# An antibody Fv on the helical face of Csm2

The surface covered by this antibody is mostly helical. It belongs to Csm2, a bacterial CRISPR system Cms protein, and combines helices from near the N-terminus and later in the chain with a glycine-rich loop. Hydrophobic side chains lie among glutamines, acidic residues and lysines.

Target sequence: MTGNALSLNKQANELGQYFAQGGERDRLSSSQIRNVLDKLQRMKSFDLTKLQLLRPLLAYAAGRHGGKVKELQKISDQAIQMVQNDQHFVNFKNFFEAIVAYHRYHGGK

Starting Fv: VH: QVQLQQSGAELMKPGASVKISCKATGYDYILLYIAWVKQRPGHGLEWIGEIFIGQGDTNYNEKFKGKATFTADTSSNTAYMQLSSLTSEDSAVYYCARALTPSSVMSYWGQGTTLTVSS VL: DIQMTQTTSSLSASLGDRVTISCRASQDIYNYLNWYQQKPDGTVKLLIYYASNLHSGVPSRFSGSGSGTDYSLTISNLEQEDIATYFCQQGYSDSATFGGGTKLEIK

Predicted structure:
């Protein structure tokens, strides 16, 4: 889970735009991932157990909603598996939050 | 801007193996998914599979299991595809492409690598 | 595997024409349908993703439509540079598949 801030912003913006595409039924809504986002935002540092427990929550959301939530779940699950230390965790948290922020910027809910 | 640079054309004999490379440049990636696509005249485009460079996770089209093997060098953002036990049916142009999400949208494509397998 | 069918393998049209290329999936793919352009020199570019969204830098004369199993790519005001083969691709399943392609020629 490596990369610089410029790469993080560019990729998060690209994904956020993609997730905002489609009509109300097809596009990603932040409410569909709220539980995961809330838990992640409360994590102040790398905690392997808490981080690994986000994976089933993402899978549950993907199972309930499918579509773009499932795509976000696949990406996030692979990114979580790359996190091995505090620096990786900070990068992951910033990346996930940036995707959500750019999703809203591009007209998502 | 994302760019994918593939290795050059290959002329190979039946039974040999070949390794084709695909280097992603433009900026450092947090997540990099590289798909591989085969194009033979008369057969259209066939998705061979994909690799997630960060962890090396692979997903193969069942048709190409045993034929294609994906590896990666994370430090250089380079994906590799090895084709084994070559036959004339492996003669094709092979593309790599950057996938936006797994198995979904191939947003940027390499220039293609021509493989010719002949006796 | 999900089969993608482009019934028309070759199409001829005049400059300025409006052309429509069809693509059919063997099952519902929930708008996970992308369109690619392959120029005669082999260069491949994404045109449309998720059925109807223009990729960055693609001229607005390209548009995508459809849902369920039936999808279309429309090129309005056909230009010389649009000579290419057009492929649809489903991204719904874990194994992507492409249509057979439609070669567009200018009369």

All structures and binding effects described here are computed by a model rather than measured. Numbering is sequential along each chain and follows no antibody scheme. Antibody residues are marked heavy-chain or light-chain, and the partners they touch belong to Csm2. Each step mutates the baseline, the best design up to that point.

## Step 1: heavy-chain Y27S/F52S

Heavy-chain Tyr27, in CDR-H1, rests against target Ser7 and Lys10, and heavy-chain Phe52, in CDR-H2, against Gln78 and Met82. Both become serine. The predicted outcome for engagement of Csm2 is a large loss, with no reliable pose. Serine probably cannot fill the space left by a ring, though either mutation could be responsible. The starting design remains the baseline.

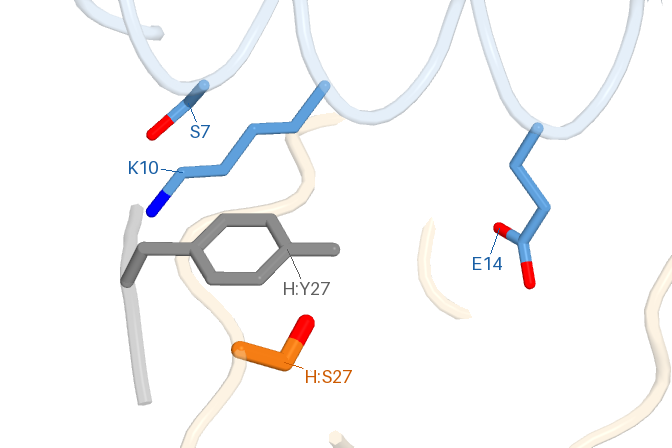
Heavy-chain Y27S near target Ser7, Lys10 and Glu14, with the old side chain gray, the new one orange and target residues blue. Dashes in these pictures mark polar contacts in a single prediction; some don't hold up in repeat predictions, and the text doesn't count them.

## Step 2: heavy-chain R98K and light-chain Y32R

Heavy-chain Arg98, in CDR-H3, forms a salt bridge with target Glu14. Light-chain Tyr32, in CDR-L1, lies against Glu71 and hydrogen-bonds to it and to the Lys68 backbone. Benchmarked against the baseline, the R98K/Y32R variant ranks higher for predicted binding, and both mutations are kept.

Heavy-chain Lys98 only grazes Gln11, while light-chain Arg32 bridges Asp26 and Glu71, an acidic site that plausibly suits a cation. New hydrogen bonds join heavy-chain Tyr108 to Glu14 and light-chain Tyr50 to Asp26, and heavy-chain Thr101 leaves Tyr18. This step alone cannot divide the credit.

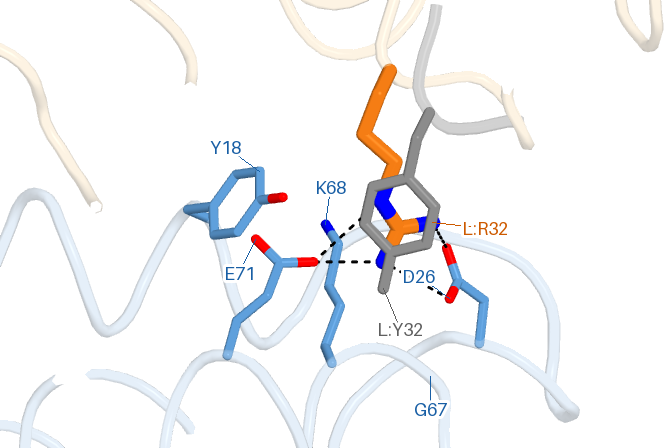
Light-chain Y32R with target Asp26, Lys68 and Glu71.

## Step 3: heavy-chain Y29R/Y108G

Heavy-chain Tyr29 brushes target Thr2 and Gln11, while heavy-chain Tyr108 hydrogen-bonds to Glu14. When Y29R/Y108G is introduced, the modelled complex is far weaker and cannot be placed with confidence. Glycine gives up the bond to Glu14, and removing either ring may unsettle the antibody's loops. Neither mutation is kept.

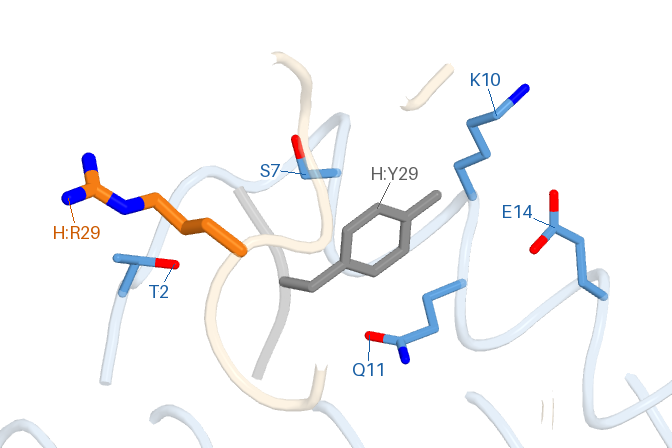
Heavy-chain Y29R laid onto the earlier design's pose, near target Thr2, Lys10 and Gln11.

## Step 4: heavy-chain D28S/Y33R

Heavy-chain Asp28 hydrogen-bonds through its backbone to target Ser7. Heavy-chain Tyr33 contacts Ile75 and Gln78, hydrogen-bonding to the latter. For predicted engagement, D28S/Y33R makes essentially no change, and the baseline stands.

Heavy-chain Ser28 keeps the backbone bond and Arg33 still bonds to Gln78, which may explain the tolerance. Heavy-chain Pro102 picks up Ile75, while heavy-chain Tyr27 leaves Lys10 and light-chain Asp94 loses its salt bridge to Lys74.

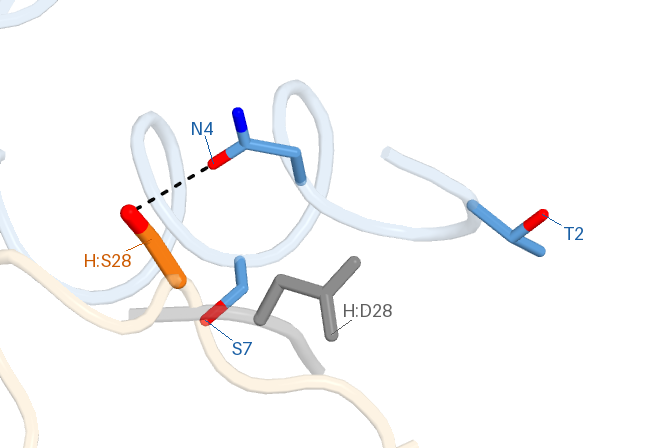
Heavy-chain D28S beside target Thr2, Asn4 and Ser7.

## Step 5: heavy-chain L100I

Heavy-chain Leu100, in CDR-H3, nestles against target Glu14, Leu15 and Tyr18. Against the baseline, L100I ranks far lower for predicted binding, yields no dependable pose and is discarded. Isoleucine has the same size and similar hydrophobicity but branches closer to the backbone, so this site appears to select for shape.

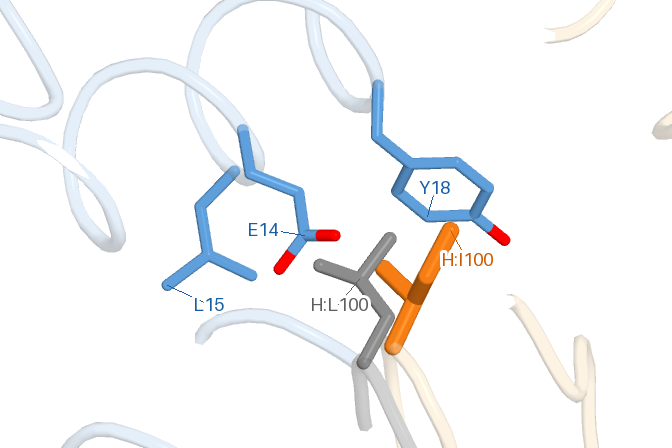
Heavy-chain L100I with target Glu14, Leu15 and Tyr18.

## Step 6: heavy-chain Y108V and light-chain D94T

Heavy-chain Tyr108 hydrogen-bonds to target Glu14, and light-chain Asp94, in CDR-L3, pairs with Lys74. With Y108V/D94T, the predicted complex is much weaker and its geometry uncertain, so the pair is dropped. Valine lacks the hydroxyl and threonine the charge. The Lys74 bridge vanishes in step 4 without a net penalty, which hints that the tyrosine matters more.

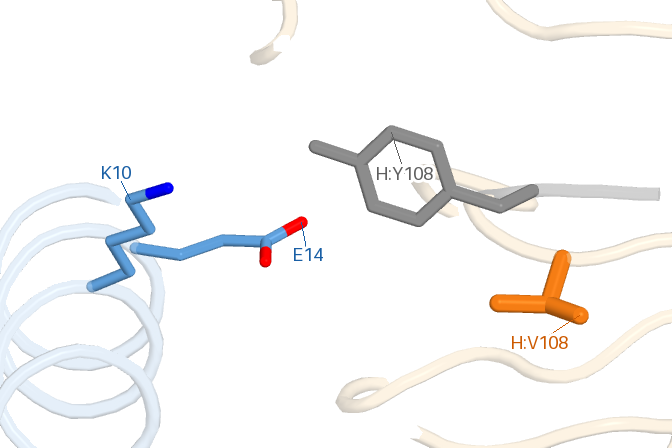
Heavy-chain Y108V near target Lys10 and Glu14.

## Step 7: heavy-chain F52E and light-chain N53L

Heavy-chain Phe52 covers target Gln78 and Met82, and light-chain Asn53, in CDR-L2, touches and hydrogen-bonds to Gln21. The computed outcome of F52E/N53L is a steep loss of engagement, without a credible pose. A carboxylate is probably a poor neighbor for methionine, and leucine's side chain cannot hydrogen-bond. Either could contribute, and the baseline is unchanged.

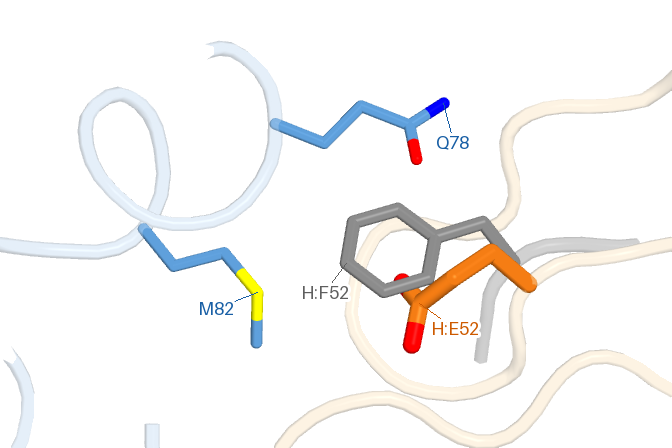
Heavy-chain F52E with target Gln78 and Met82.

## Step 8: heavy-chain Y27H and light-chain R32P

Heavy-chain Tyr27 lies on target Ser7 and Lys10, and light-chain Arg32 bridges Asp26 and Glu71. Compared with the baseline, Y27H/R32P ranks far lower for predicted binding and is set aside.

Heavy-chain His27 retains the packing, but light-chain Pro32 makes no lasting contact, making it the likelier cause. The pose shifts, breaking hydrogen bonds from heavy-chain Asp28 to Ser7, heavy-chain Tyr108 to Glu14 and light-chain Tyr49 to Gln21.

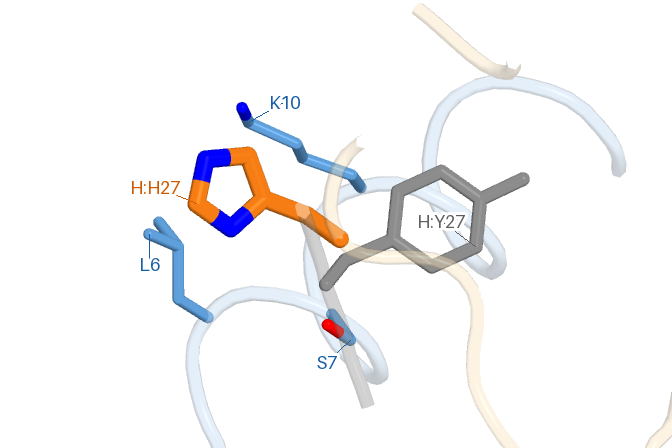
Heavy-chain Y27H beside target Leu6, Ser7 and Lys10.

## Step 9: light-chain Y50K

Light-chain Tyr50, in CDR-L2, spans target Tyr18, Gln21, Gly22 and Lys68 and hydrogen-bonds to Asp26. When Y50K is introduced, the modelled complex is far weaker, with no trustworthy pose, so tyrosine stays. Although lysine could in principle pair with Asp26, it probably cannot replace the ring's broad surface, and it brings positive charge near target Lys68.

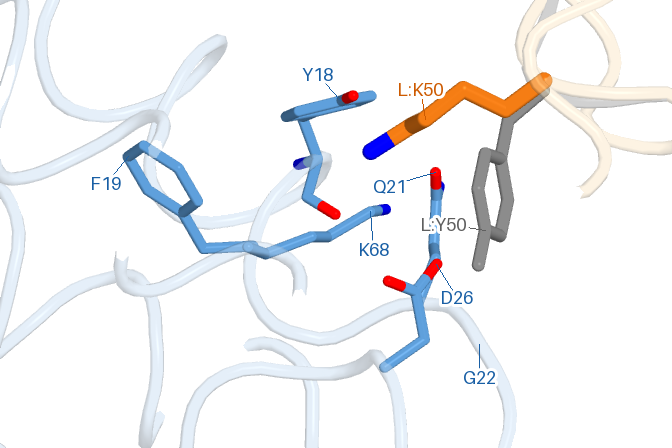
Light-chain Y50K laid onto the earlier design's pose, among target Tyr18, Gln21, Asp26 and Lys68.

## Step 10: heavy-chain Y29K and light-chain Y50R

Heavy-chain Tyr29 only skims target Thr2 and Gln11, whereas light-chain Tyr50 sits among Tyr18, Gln21, Gly22, Asp26 and Lys68. The predicted effect of Y29K/Y50R on engagement is a severe loss, and no pose is convincing. This fits step 9 in suggesting that a cation cannot stand in for light-chain Tyr50, though Y29K may contribute. Neither is kept.

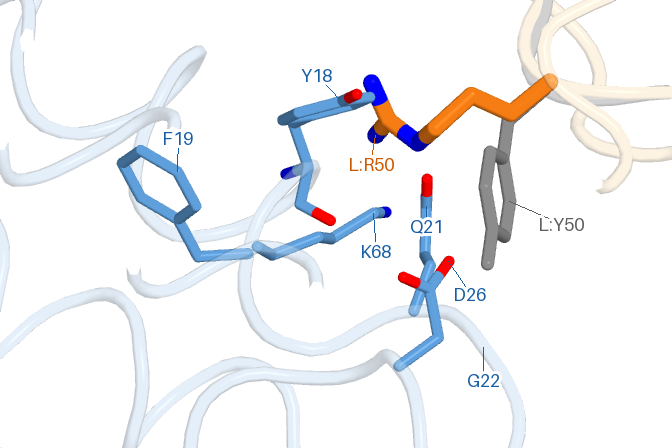
Light-chain Y50R laid onto the earlier design's pose, near target Tyr18, Asp26 and Lys68.

## Step 11: light-chain R32Y

This mutation returns light-chain Arg32, the partner of target Asp26 and Glu71, to tyrosine while leaving heavy-chain Lys98 in place. Benchmarked against the baseline, R32Y ranks lower for predicted binding.

The tyrosine resumes its contacts with Lys68 and Glu71, and heavy-chain Thr101 returns to Tyr18. The hydrogen bonds from heavy-chain Tyr108 to Glu14 and light-chain Tyr50 to Asp26 disappear. The reversal isolates a benefit of light-chain Arg32, probably from charge pairing and the bonds that accompany it, and arginine stays.

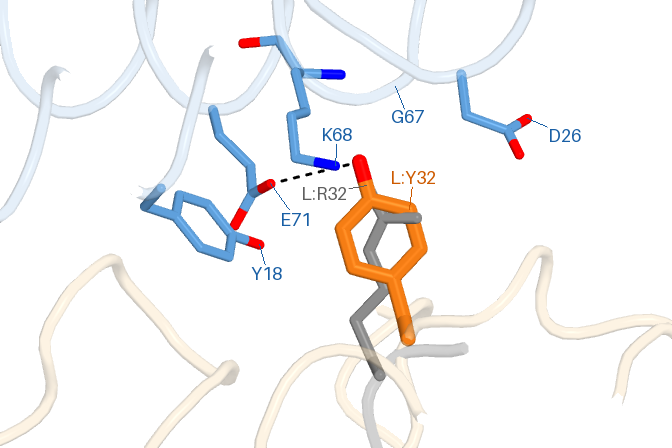
Light-chain R32Y with target Asp26, Lys68 and Glu71.

## Step 12: heavy-chain Y29G/P102I

Heavy-chain Tyr29 makes glancing contact with target Thr2 and Gln11, and heavy-chain Pro102, in CDR-H3, leans on Lys74. With Y29G/P102I, the predicted complex is about as tight as before, and the baseline holds.

Heavy-chain Gly29 stays marginal, so the ring there seems dispensable, and heavy-chain Ile102 settles on Tyr18. Heavy-chain Glu50 gains a salt bridge to Lys74 and light-chain Tyr50 a hydrogen bond to Lys68, while CDR-H1 loses contacts with Ser7, Lys10 and Phe95. These changes may cancel.

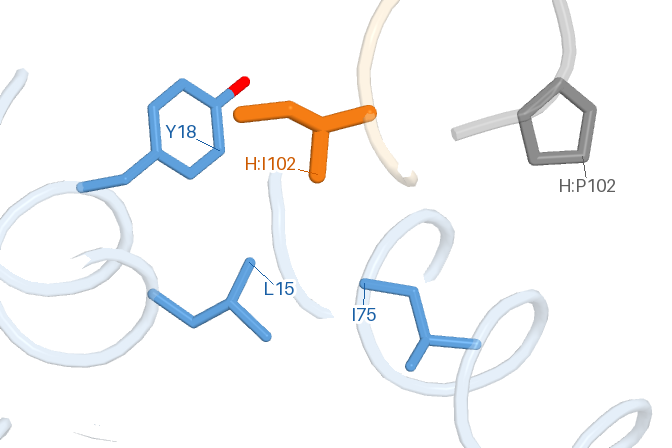
Heavy-chain P102I with the old binder laid onto the new pose, near target Leu15, Tyr18 and Ile75.

## Step 13: heavy-chain D28N/D57S

Heavy-chain Asp28 makes its backbone bond to target Ser7, and heavy-chain Asp57, in CDR-H2, scarcely reaches Gln78. The predicted outcome of D28N/D57S for engagement is an improvement, and the variant becomes the baseline.

Heavy-chain Asn28 just grazes Asn4 and heavy-chain Ser57 just grazes Gln78, so the contacts do not explain the gain. Shedding negative charge at the rim may help, but neither mutation is tested alone.

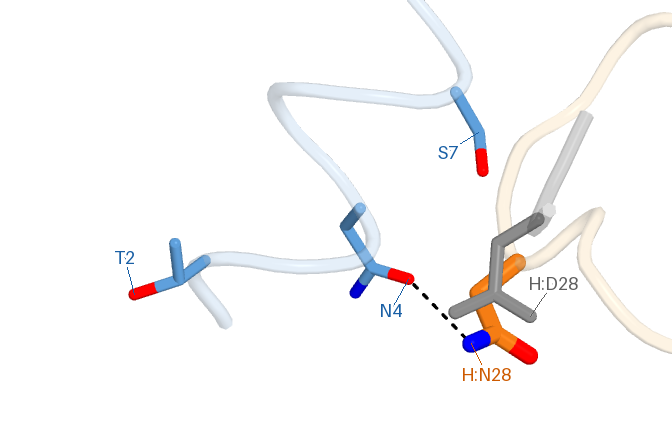
Heavy-chain D28N beside target Thr2, Asn4 and Ser7.

## Step 14: heavy-chain Q55F

Heavy-chain Gln55, in CDR-H2, rests on and hydrogen-bonds to target Gln81. Against the baseline, Q55F ranks far higher for predicted binding and is carried forward.

The new ring makes only faint contact with Met82 and Gln84. Elsewhere, heavy-chain Tyr27 gains hydrogen bonds to Gln11 and the Ser7 backbone, and heavy-chain Ile30 meets Asn4. Heavy-chain Leu31 and Thr101 release Ile75, and heavy-chain Leu100 releases Tyr18. The benefit may therefore be indirect, arising from a better seating of CDR-H1.

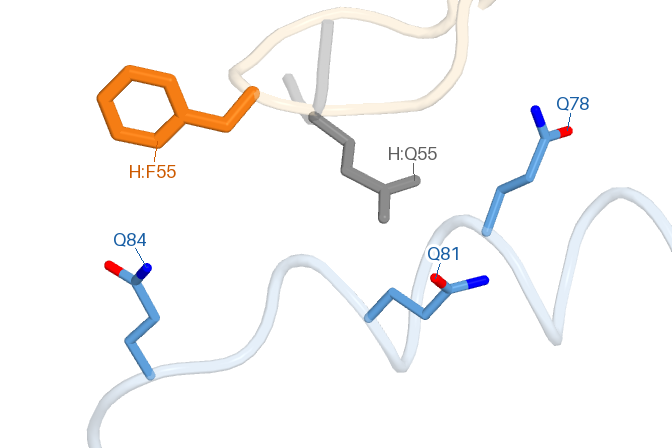
Heavy-chain Q55F near target Gln78, Gln81 and Gln84.

## Step 15: heavy-chain A99P/P102H

In CDR-H3, heavy-chain Ala99 brushes target Gln11, and heavy-chain Pro102 sits against Lys74 and Ile75. When A99P/P102H is introduced, the modelled complex is much weaker, and the pair is dropped.

Heavy-chain Pro99 has no stable contact and heavy-chain His102 merely skims Lys74. Heavy-chain Leu100 and Thr101 regain Tyr18 and Ile75, respectively, but hydrogen bonds are lost from heavy-chain Tyr27 to Ser7 and Gln11 and from heavy-chain Asn28 to Asn4. Relocating a proline may reshape the loop and undo the seating of CDR-H1.

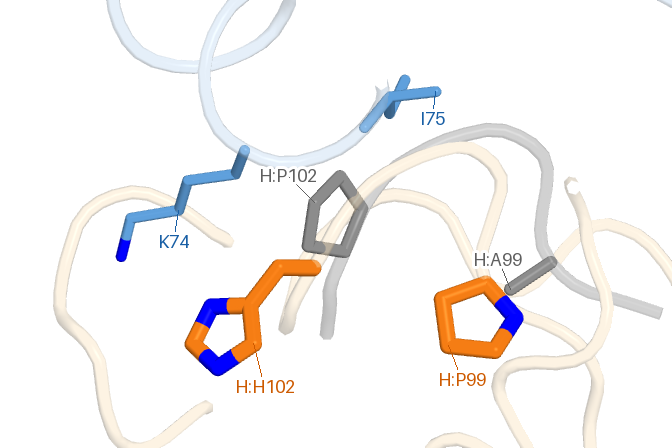
Heavy-chain P102H and A99P, with target Lys74 and Ile75.

## Step 16: heavy-chain P102Y and light-chain Y49R

Heavy-chain Pro102 contacts target Lys74 and Ile75. Light-chain Tyr49, a framework residue, lies against Tyr18 and Gln21 and hydrogen-bonds to the latter. The computed outcome of P102Y/Y49R is a large loss of engagement, with the pose unresolved. Tyrosine may crowd the proline's site, or arginine may fit poorly against target Tyr18. The baseline is retained.

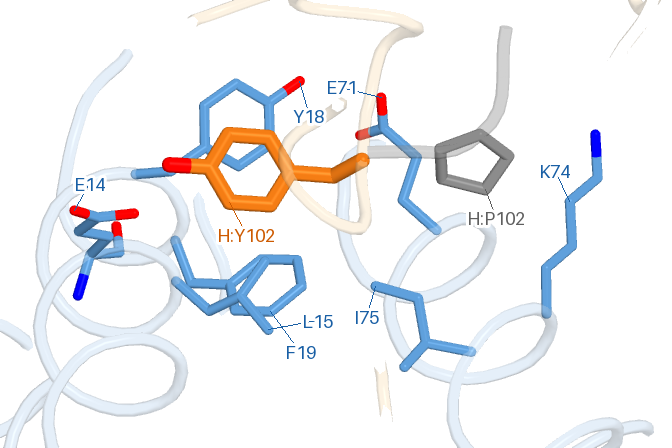
Heavy-chain P102Y laid onto the earlier design's pose, near target Tyr18, Lys74 and Ile75.

## Step 17: heavy-chain F52Q/Y108K

Heavy-chain Phe52 now covers target Gln78, Ala79 and Met82, while heavy-chain Tyr108 only grazes Lys10 and Glu14. Compared with the baseline, F52Q/Y108K ranks far lower for predicted binding, has no reliable pose and is discarded. Glutamine probably suits this largely nonpolar patch poorly. Heavy-chain Tyr108 may also matter for supporting CDR-H3, but neither position is ever mutated alone.

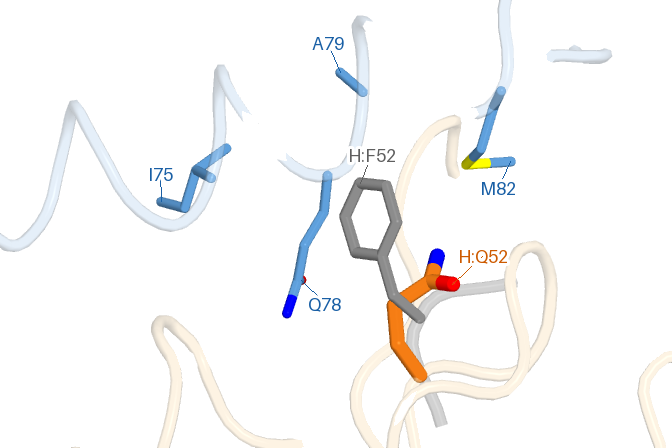
Heavy-chain F52Q with target Ile75, Gln78, Ala79 and Met82.

## The resulting design

The best design is that of step 14, carrying heavy-chain D28N/Q55F/D57S/R98K and light-chain Y32R. Its predicted binding is far better than that of the starting Fv, and its interface is modelled with confidence. In this complex, heavy-chain Lys98 reaches both Gln11 and Glu14 of the target.

Final Fv: VH: QVQLQQSGAELMKPGASVKISCKATGYNYILLYIAWVKQRPGHGLEWIGEIFIGFGSTNYNEKFKGKATFTADTSSNTAYMQLSSLTSEDSAVYYCAKALTPSSVMSYWGQGTTLTVSS VL: DIQMTQTTSSLSASLGDRVTISCRASQDIYNRLNWYQQKPDGTVKLLIYYASNLHSGVPSRFSGSGSGTDYSLTISNLEQEDIATYFCQQGYSDSATFGGGTKLEIK

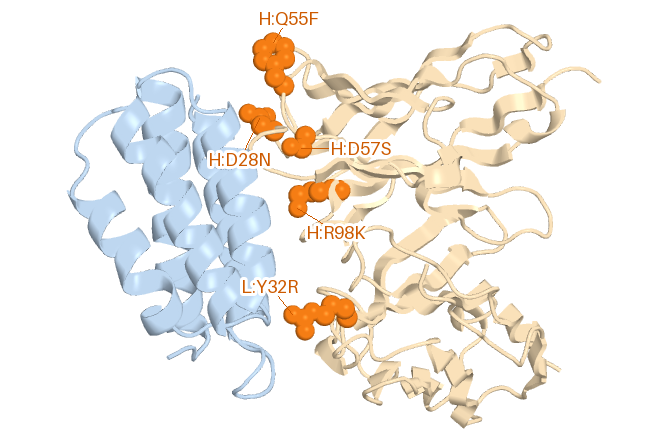
The whole final complex, with Csm2 pale blue, the Fv pale orange and side chains that differ from the start as orange spheres.

## What Csm2 asks of a binder

Single mutations give the clearest guidance. The predictions favor light-chain Arg32 between target Asp26 and Glu71, light-chain Tyr50 across the Tyr18 and Gln21 region, and leucine over isoleucine at heavy-chain position 100, against Glu14 and Leu15. They also favor heavy-chain Phe55 at the rim, despite its sparse contacts.

With less direct support, they favor keeping the rings of heavy-chain Tyr27 by Ser7 and Lys10, heavy-chain Phe52 over Ala79 and Met82, heavy-chain Tyr108 near Glu14, and light-chain Tyr49 against Tyr18. Neutral polar residues at heavy-chain positions 28 and 57 are favored as a pair. Heavy-chain Ile30 and Leu31 supply hydrophobic packing around Leu8, although no step tests them.

The predictions disfavor a cation at light-chain position 50, and they disfavor variants that put small or polar side chains at heavy-chain position 52 or proline at light-chain position 32 or heavy-chain position 99. Positive charge appears useful where it meets the target's acidic residues without displacing a broadly packed ring.